Q: The target is an antitermination protein from Enterobacterales: MSRHVKDLLEAWGNWSMTRIGTEYKGMSTIAPIKFDDDRLWLSDEEGEIVDKAVAGLKKYDIDGYNIICLHYQHHISCRMIAKNWRKRPDYITAYMGRAESYIAGTVHTLLKATN

The starting design is an 81-residue minibinder: MSEALKEFKELKEEVKEKNKEFSKLPPKERARKMYKLLDEQLKKVEELFEEADNEDEDDLFFARAIKLHEMQYVYLRILRQ

A model of the two together, with the target as the first chain:
């Protein structure tokens, strides 16, 4: 998986927020839905890997996790997060960058472990 | 009531009215129309949020933006079926 981590997380946000009752279903790929605009999507296999990395971030750094979820699942801009948290926009952008690096590194490690 | 809170209330009522109006449509057509409406709502709520200069309005509009995106996912799931 060689995508830029921002594209990966955008796709994970869409995948994670739209999956339906998948705990006990077979591993089938649902085609991306396109209307007005192309949304980035993940296969269920890719989605589970990224989701595991995001869960690792939650344990490591809850504020980074919250920023990732607000931005990639709820589509809140970093400027809006910064205003709501009483922080400078650069603070949120930098924090999100560290969280993204953690996720990218964790995804890389998970892919190596699965060969 | 501030002008921002008045506009906010009107925006919420519009969603309720459109939800009733579209309830007679086939599920995918309703979902498509509601998704588009929520996109328009988000643009207006983001403007209200950016202009907000007090904590109560800031939090109210921020929470609404989250809620509107969550509502969009309900309709997106329908459109994927």
């Amino acid at each position: 998986m060689s995508r830029h981590v921002k594209d990966l997380l955008e796709a994970w946000g869409n995948w994670s927020m739209t999956r339906i009752g998948t705990e006990y279903k077979g591993m089938s790929t649902i085609a991306p839905i396109k209307f007005d605009d192309d949304r980035l999507w993940l296969s269920d296999e890719e989605g589970e890997i990224v989701d595991k990395a995001v869960a690792g971030l939650k344990k490591y750094d809850i504020d980074g996790y919250n920023i990732i979820c607000l931005h990639y699942q709820h589509h809140i801009s970093c400027r809006m997060i910064a205003k709501n948290w009483r922080k400078r926009p650069d603070y949120i952008t930098a924090y999100m960058g560290r969280a993204e690096s953690y996720i990218a590194g964790t995804v890389h490690t998970l892919l190596k472990a699965t060969n | 009531m501030s002008e921002a809170l008045k506009e906010f209330k009107e925006l919420k009522e519009e969603v309720k009215e459109k939800n009733k109006e579209f309830s007679k449509l086939p599920p995918k057509e309703r979902a498509r129309k509601m998704y588009k409406l929520l996109d328009e709502q988000l643009k207006k709520v983001e403007e209200l949020f950016e202009e907000a200069d007090n904590e109560d309005e800031d939090d109210l509009f921020f929470a609404r933006a989250i809620k509107l995106h969550e509502m969009q996912y309900v309709y997106l799931r329908i459109l994927r079926q």

A: All structures and binding effects here are computed predictions, not experimental findings.

Q: The first trial makes L42A in helix 2, with D58K and I66M in helix 3. L42 has no steady target contact, D58 bonds to target N84 and R86, and I66 rests against target L70, H74 and I76. Would the binder hold on more firmly?

A: No, the prediction is less firmly. M66 keeps those neighbors, but K58 loses its partners, and nearby hydrogen bonds to target K83 and N84 disappear. A positive charge near target R86 may be responsible.

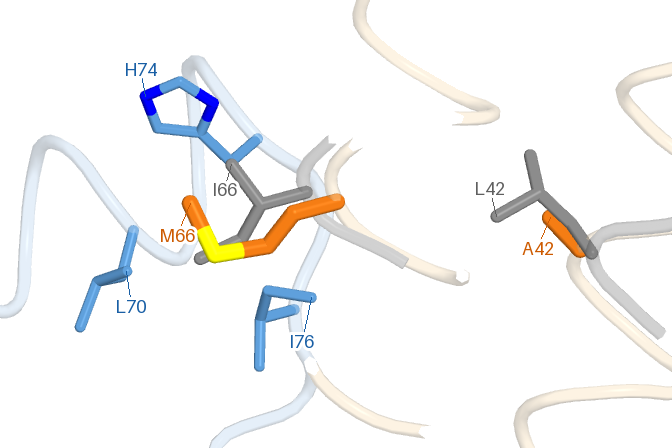
I66M and L42A are shown with target L70, H74 and I76, with old side chains gray, new ones orange and target residues blue. Throughout, dashed lines are the polar contacts of just the one model drawn; the description keeps to bonds found in a majority of the models.

Q: Back on the starting design, do E55D, Y73K and Q81E weaken binding? In helix 3, Y73 touches target M17 and T18 and hydrogen-bonds to target H75 and the Q73 backbone. Binder E55 and terminal Q81 only graze the target.

A: Yes, predicted binding falls sharply, and no reliable pose emerges. Losing the well-connected tyrosine is the likeliest cause, though it is not tested alone.

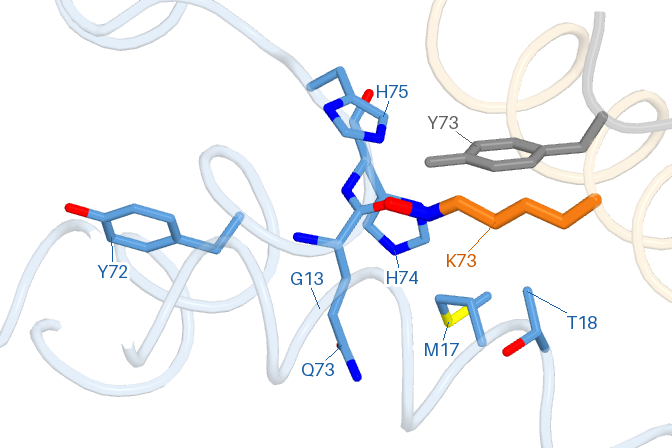
Y73K is shown with target M17, T18, Q73 and H75.

Q: Should I prioritize F49M, R77Q and Q81M? F49 in helix 2 lies against target M80 and K83, while R77 in helix 3 meets target T18, I20 and the M17 backbone.

A: No, expected binding drops steeply. The binder cannot be placed with confidence, perhaps because both ends of the interface are disturbed together.

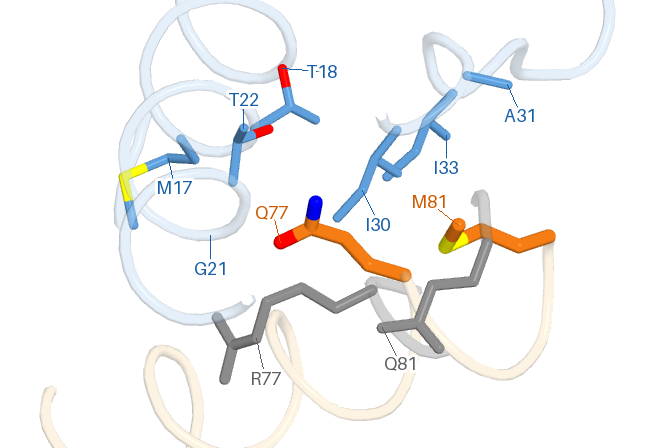
R77Q and Q81M are shown with target residues including M17, T18 and I33.

Q: F62 in helix 3 nestles among target L70, I76, M80, I81 and N84. Would F62I alone give a firmer hold?

A: No, the modelled hold is far weaker. Isoleucine reaches only target I76 and N84, and binder D58 loses its hydrogen bond to the latter. This largely hydrophobic pocket apparently needs the bigger, flatter ring to fill it.

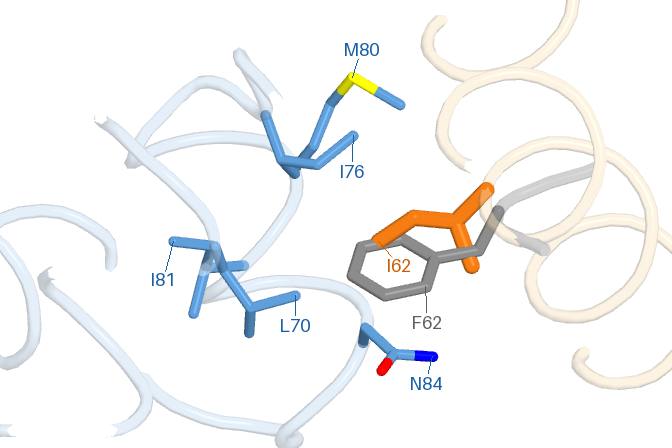
F62I is shown with target L70, I76, M80, I81 and N84.

Q: Do A65F, E70S and R77S, all in helix 3, weaken binding? A65 skims target I76 and M80, E70 leans on target H74, and R77 reaches target M17, T18 and I20.

A: Yes, they are predicted to. F65 now presses against target I76 and M80, but S70 hardly reaches the target and S77 keeps only target T18. The short serines probably give up more than the ring adds.

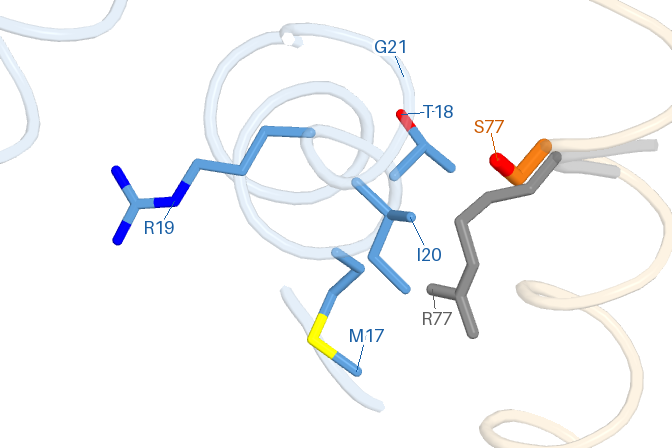
R77S is shown with target M17 through G21.

Q: Should I prioritize F49L with E55S? F49 covers target M80 and K83, and E55, early in helix 3, brushes target R86.

A: No, computed binding falls. L49 keeps target M80 but loses K83, and the salt bridge from binder D58 to target R86 goes too. S55 remains marginal, so the missing ring seems the likelier cause.

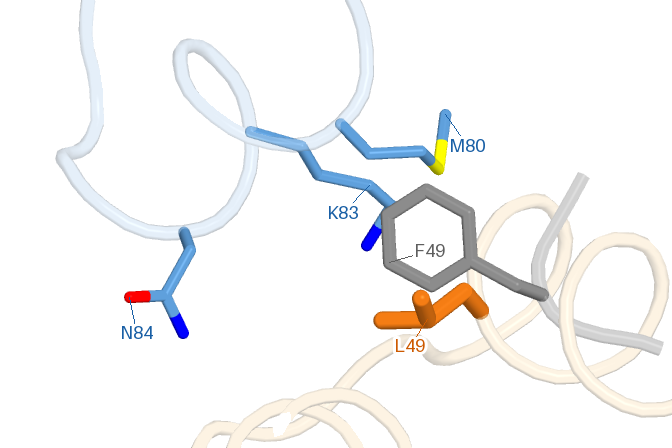
F49L is shown with target M80, K83 and N84.

Q: H69 in helix 3 sits against target H74 and H75, and E70 also touches target H74. Would H69T with E70N tighten the grip?

A: No, the predicted grip loosens. T69 adds a hydrogen bond to target H74, but N70 makes only glancing contact, and binder D58 loses its bonds. The new bond apparently cannot repay those losses.

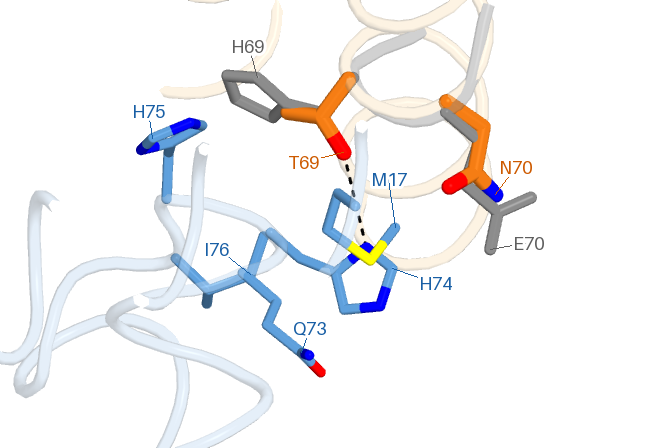
H69T and E70N are shown with target M17 and Q73 through I76.

Q: Do F62Y and H69N weaken binding? They change the ring in the hydrophobic pocket and the residue against target H74 and H75.

A: Yes, greatly in the prediction, which finds no dependable pose. Burying a hydroxyl without a partner is costly, which might explain it, but H69N could contribute.

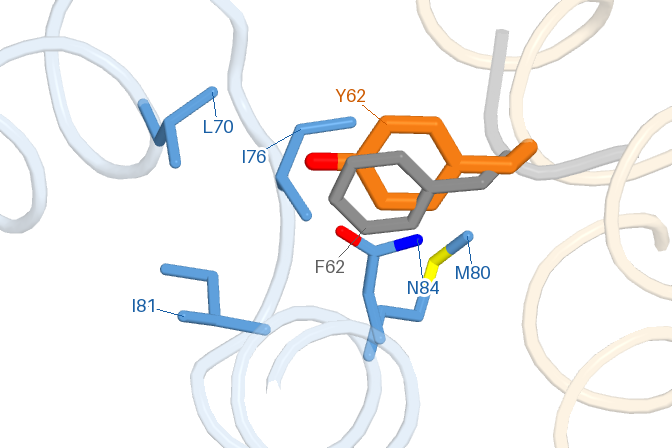
F62Y is shown with target L70, I76, M80, I81 and N84.

Q: Should I prioritize F62T, I66H and L79I? F62 and I66 share target L70 and I76, and L79, late in helix 3, touches target F35.

A: No, modelled binding is much poorer. There is no trustworthy pose to inspect, but two more polar side chains probably suit this hydrophobic patch badly.

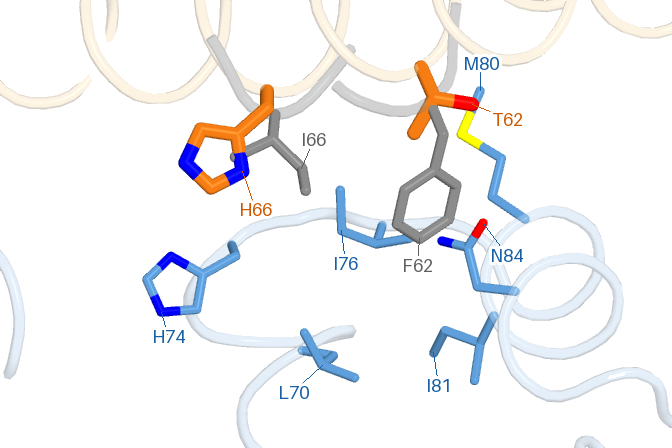
F62T and I66H are shown with target L70, H74, I76, M80, I81 and N84.

Q: Would D39E, H69R and E70D make the binder hold more firmly? D39 in helix 2 has no lasting target contact, while H69 and E70 face the target's histidine pair, H74 and H75.

A: No, it is expected to hold less firmly. R69 touches both histidines and D70 hydrogen-bonds to target H74, but the binder shifts position. The contacts do not explain the loss.

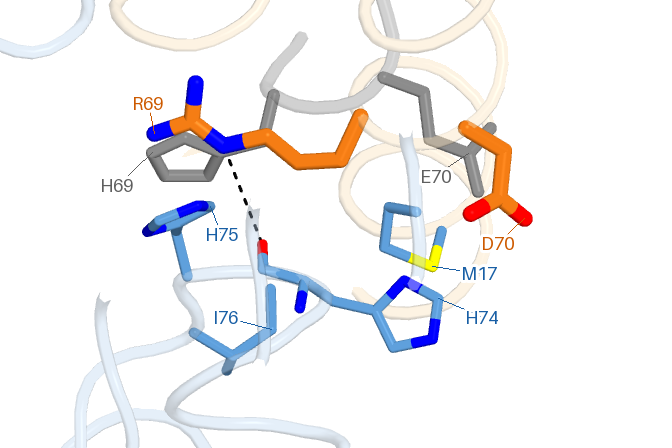
H69R and E70D are shown with target M17, H74, H75 and I76.

Q: Do E55M, Y73P and L79F weaken binding? E55 grazes target R86, Y73 spans target M17, T18, Q73 and H75, and L79 meets target F35.

A: Yes, the predicted loss is large, with no convincing pose. Proline removes the tyrosine's ring and hydroxyl and, lacking a backbone amide hydrogen, may also distort helix 3.

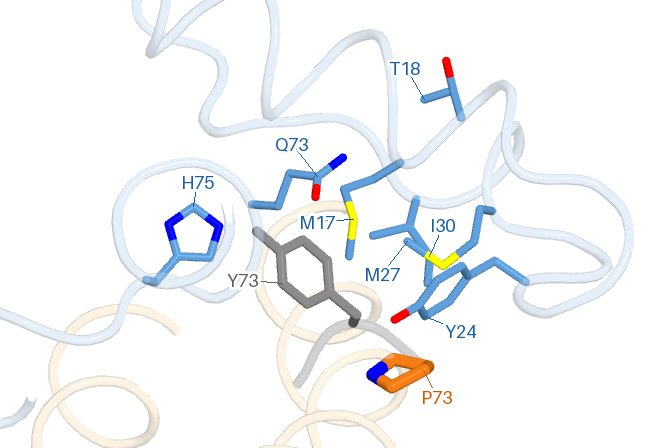
Y73P is shown with target residues including M17, T18, Q73 and H75.

Q: Should I prioritize E50D, D58Q and I66K? E50 in helix 2 bonds through its backbone to target K83, D58 pairs with target N84 and R86, and I66 contacts target L70, H74 and I76.

A: No, computed binding declines. D50 gains a salt bridge to target R79 and Q58 hydrogen-bonds to target R86, but the binder moves, and its F49 and A52 lose backbone bonds to target K83. K66 keeps its neighbors, though its charge may suit them poorly.

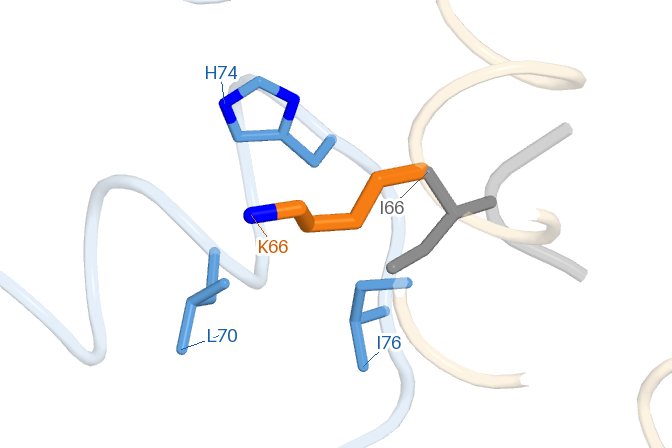
I66K is shown with target L70, H74 and I76.

Q: Would N19Q with E46K give a firmer hold? N19 in helix 1 has no steady target partner, and E46 in helix 2 rests on target M80.

A: Yes, the predicted hold is firmer, and this becomes the running best. Q19 stays off the target and K46 still rests on target M80, so the contacts offer no clear reason.

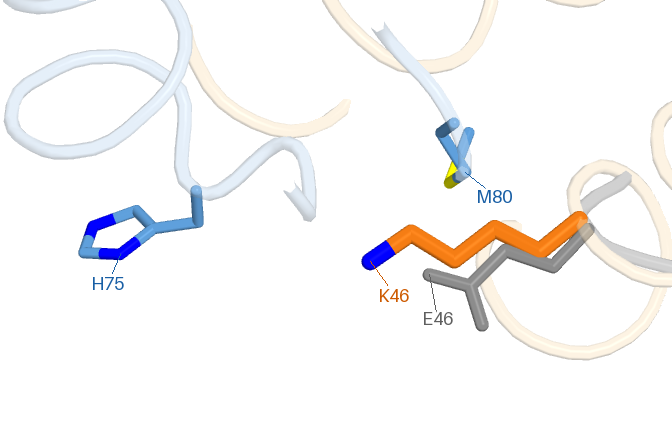
E46K is shown with target H75 and M80, with the old binder laid onto the new pose.

Q: On that background, do L42I, D58I and H69R weaken binding? L42 is off the interface, D58 here bonds to target K83, N84 and R86, and H69 touches the target's histidine pair.

A: No, they strengthen predicted binding, and all three carry forward. I58 lies against target K83, binder D59 takes up a salt bridge with target R86, and R69 hydrogen-bonds to target H75, which binder Y73 releases. D59 may compensate for the lost charge, but no single mutation can be credited.

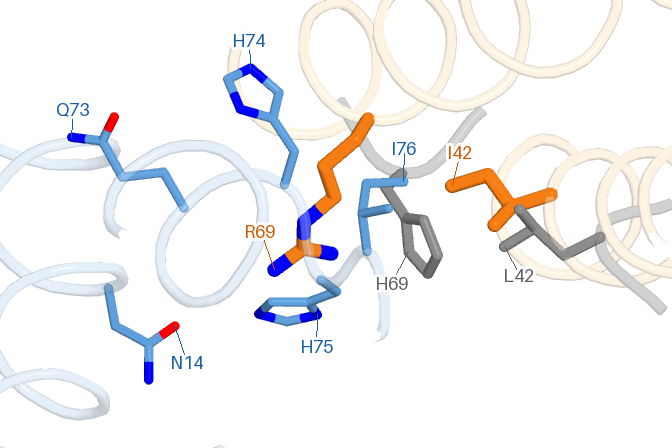
H69R and L42I are shown with target N14 and Q73 through I76.

Q: Should I prioritize adding E70D alone? In the running best, E70 both leans on and hydrogen-bonds to target H74.

A: Yes, expected binding rises, making this the running best. D70 keeps the hydrogen bond, although binder I66 loses target I76 and R69 loses its bond to target H75. The shorter acid may be cheaper to hold in place. H69R and E70D fare worse alongside D39E on the starting design, so context seems to matter.

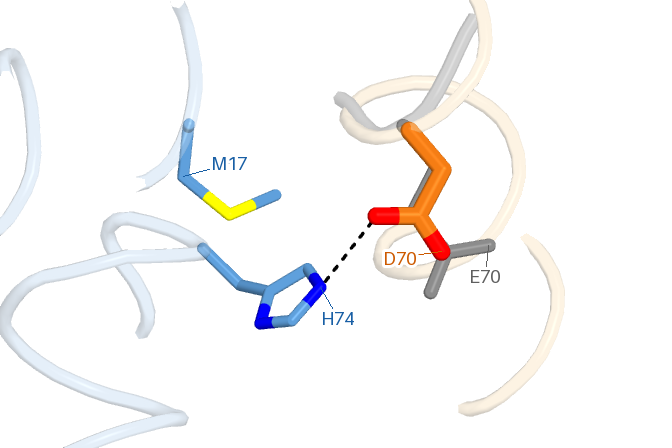
E70D is shown with target M17 and H74.

Q: Would F62E with R69Q tighten the grip? F62 still fills the pocket around target I76 and M80, and R69 lies against target H74 and H75.

A: No, the modelled grip is far weaker, with no credible pose. Putting a charge into the hydrophobic pocket is the probable cause, though R69Q is not tested separately.

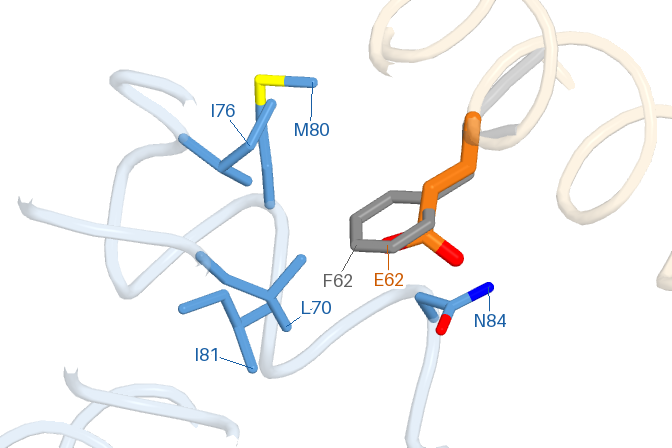
F62E is shown with target L70, I76, M80, I81 and N84, with the variant laid onto the earlier design's pose.

Q: Which design is best overall?

A: The one carrying N19Q, L42I, E46K, D58I, H69R and E70D. It is predicted to bind far better than the start, with a confidently modelled interface: MSEALKEFKELKEEVKEKQKEFSKLPPKERARKMYKLLDEQIKKVKELFEEADNEDEIDLFFARAIKLRDMQYVYLRILRQ

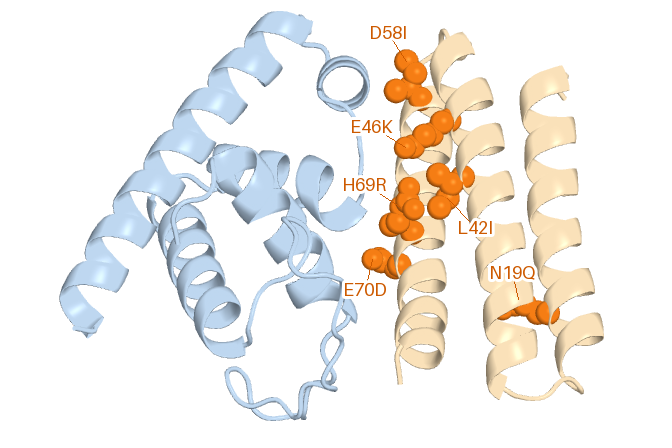
The final complex is shown with the target pale blue, the binder pale orange and the changed side chains as orange spheres.

Q: What does this target want from a binder?

A: Most clearly, the predictions favor phenylalanine at binder position 62, in the pocket of target L70, I76, M80 and I81. Combined mutations also suggest keeping aromatic F49 against target M80 and K83, hydrophobic I66 by target L70, Y73 between target M17 and H75, and long R77 near target T18.

At the target's histidine pair, they favor a short acid at binder position 70 alongside R69, at least with K46 and I58 present. Target R86 seems to want an acidic partner, which binder E55 and D59 supply in the final design.

They disfavor smaller, polar or charged replacements for binder F62 and, less certainly, lysine at 58 or 66, lysine or proline at 73, and shorter side chains at 77.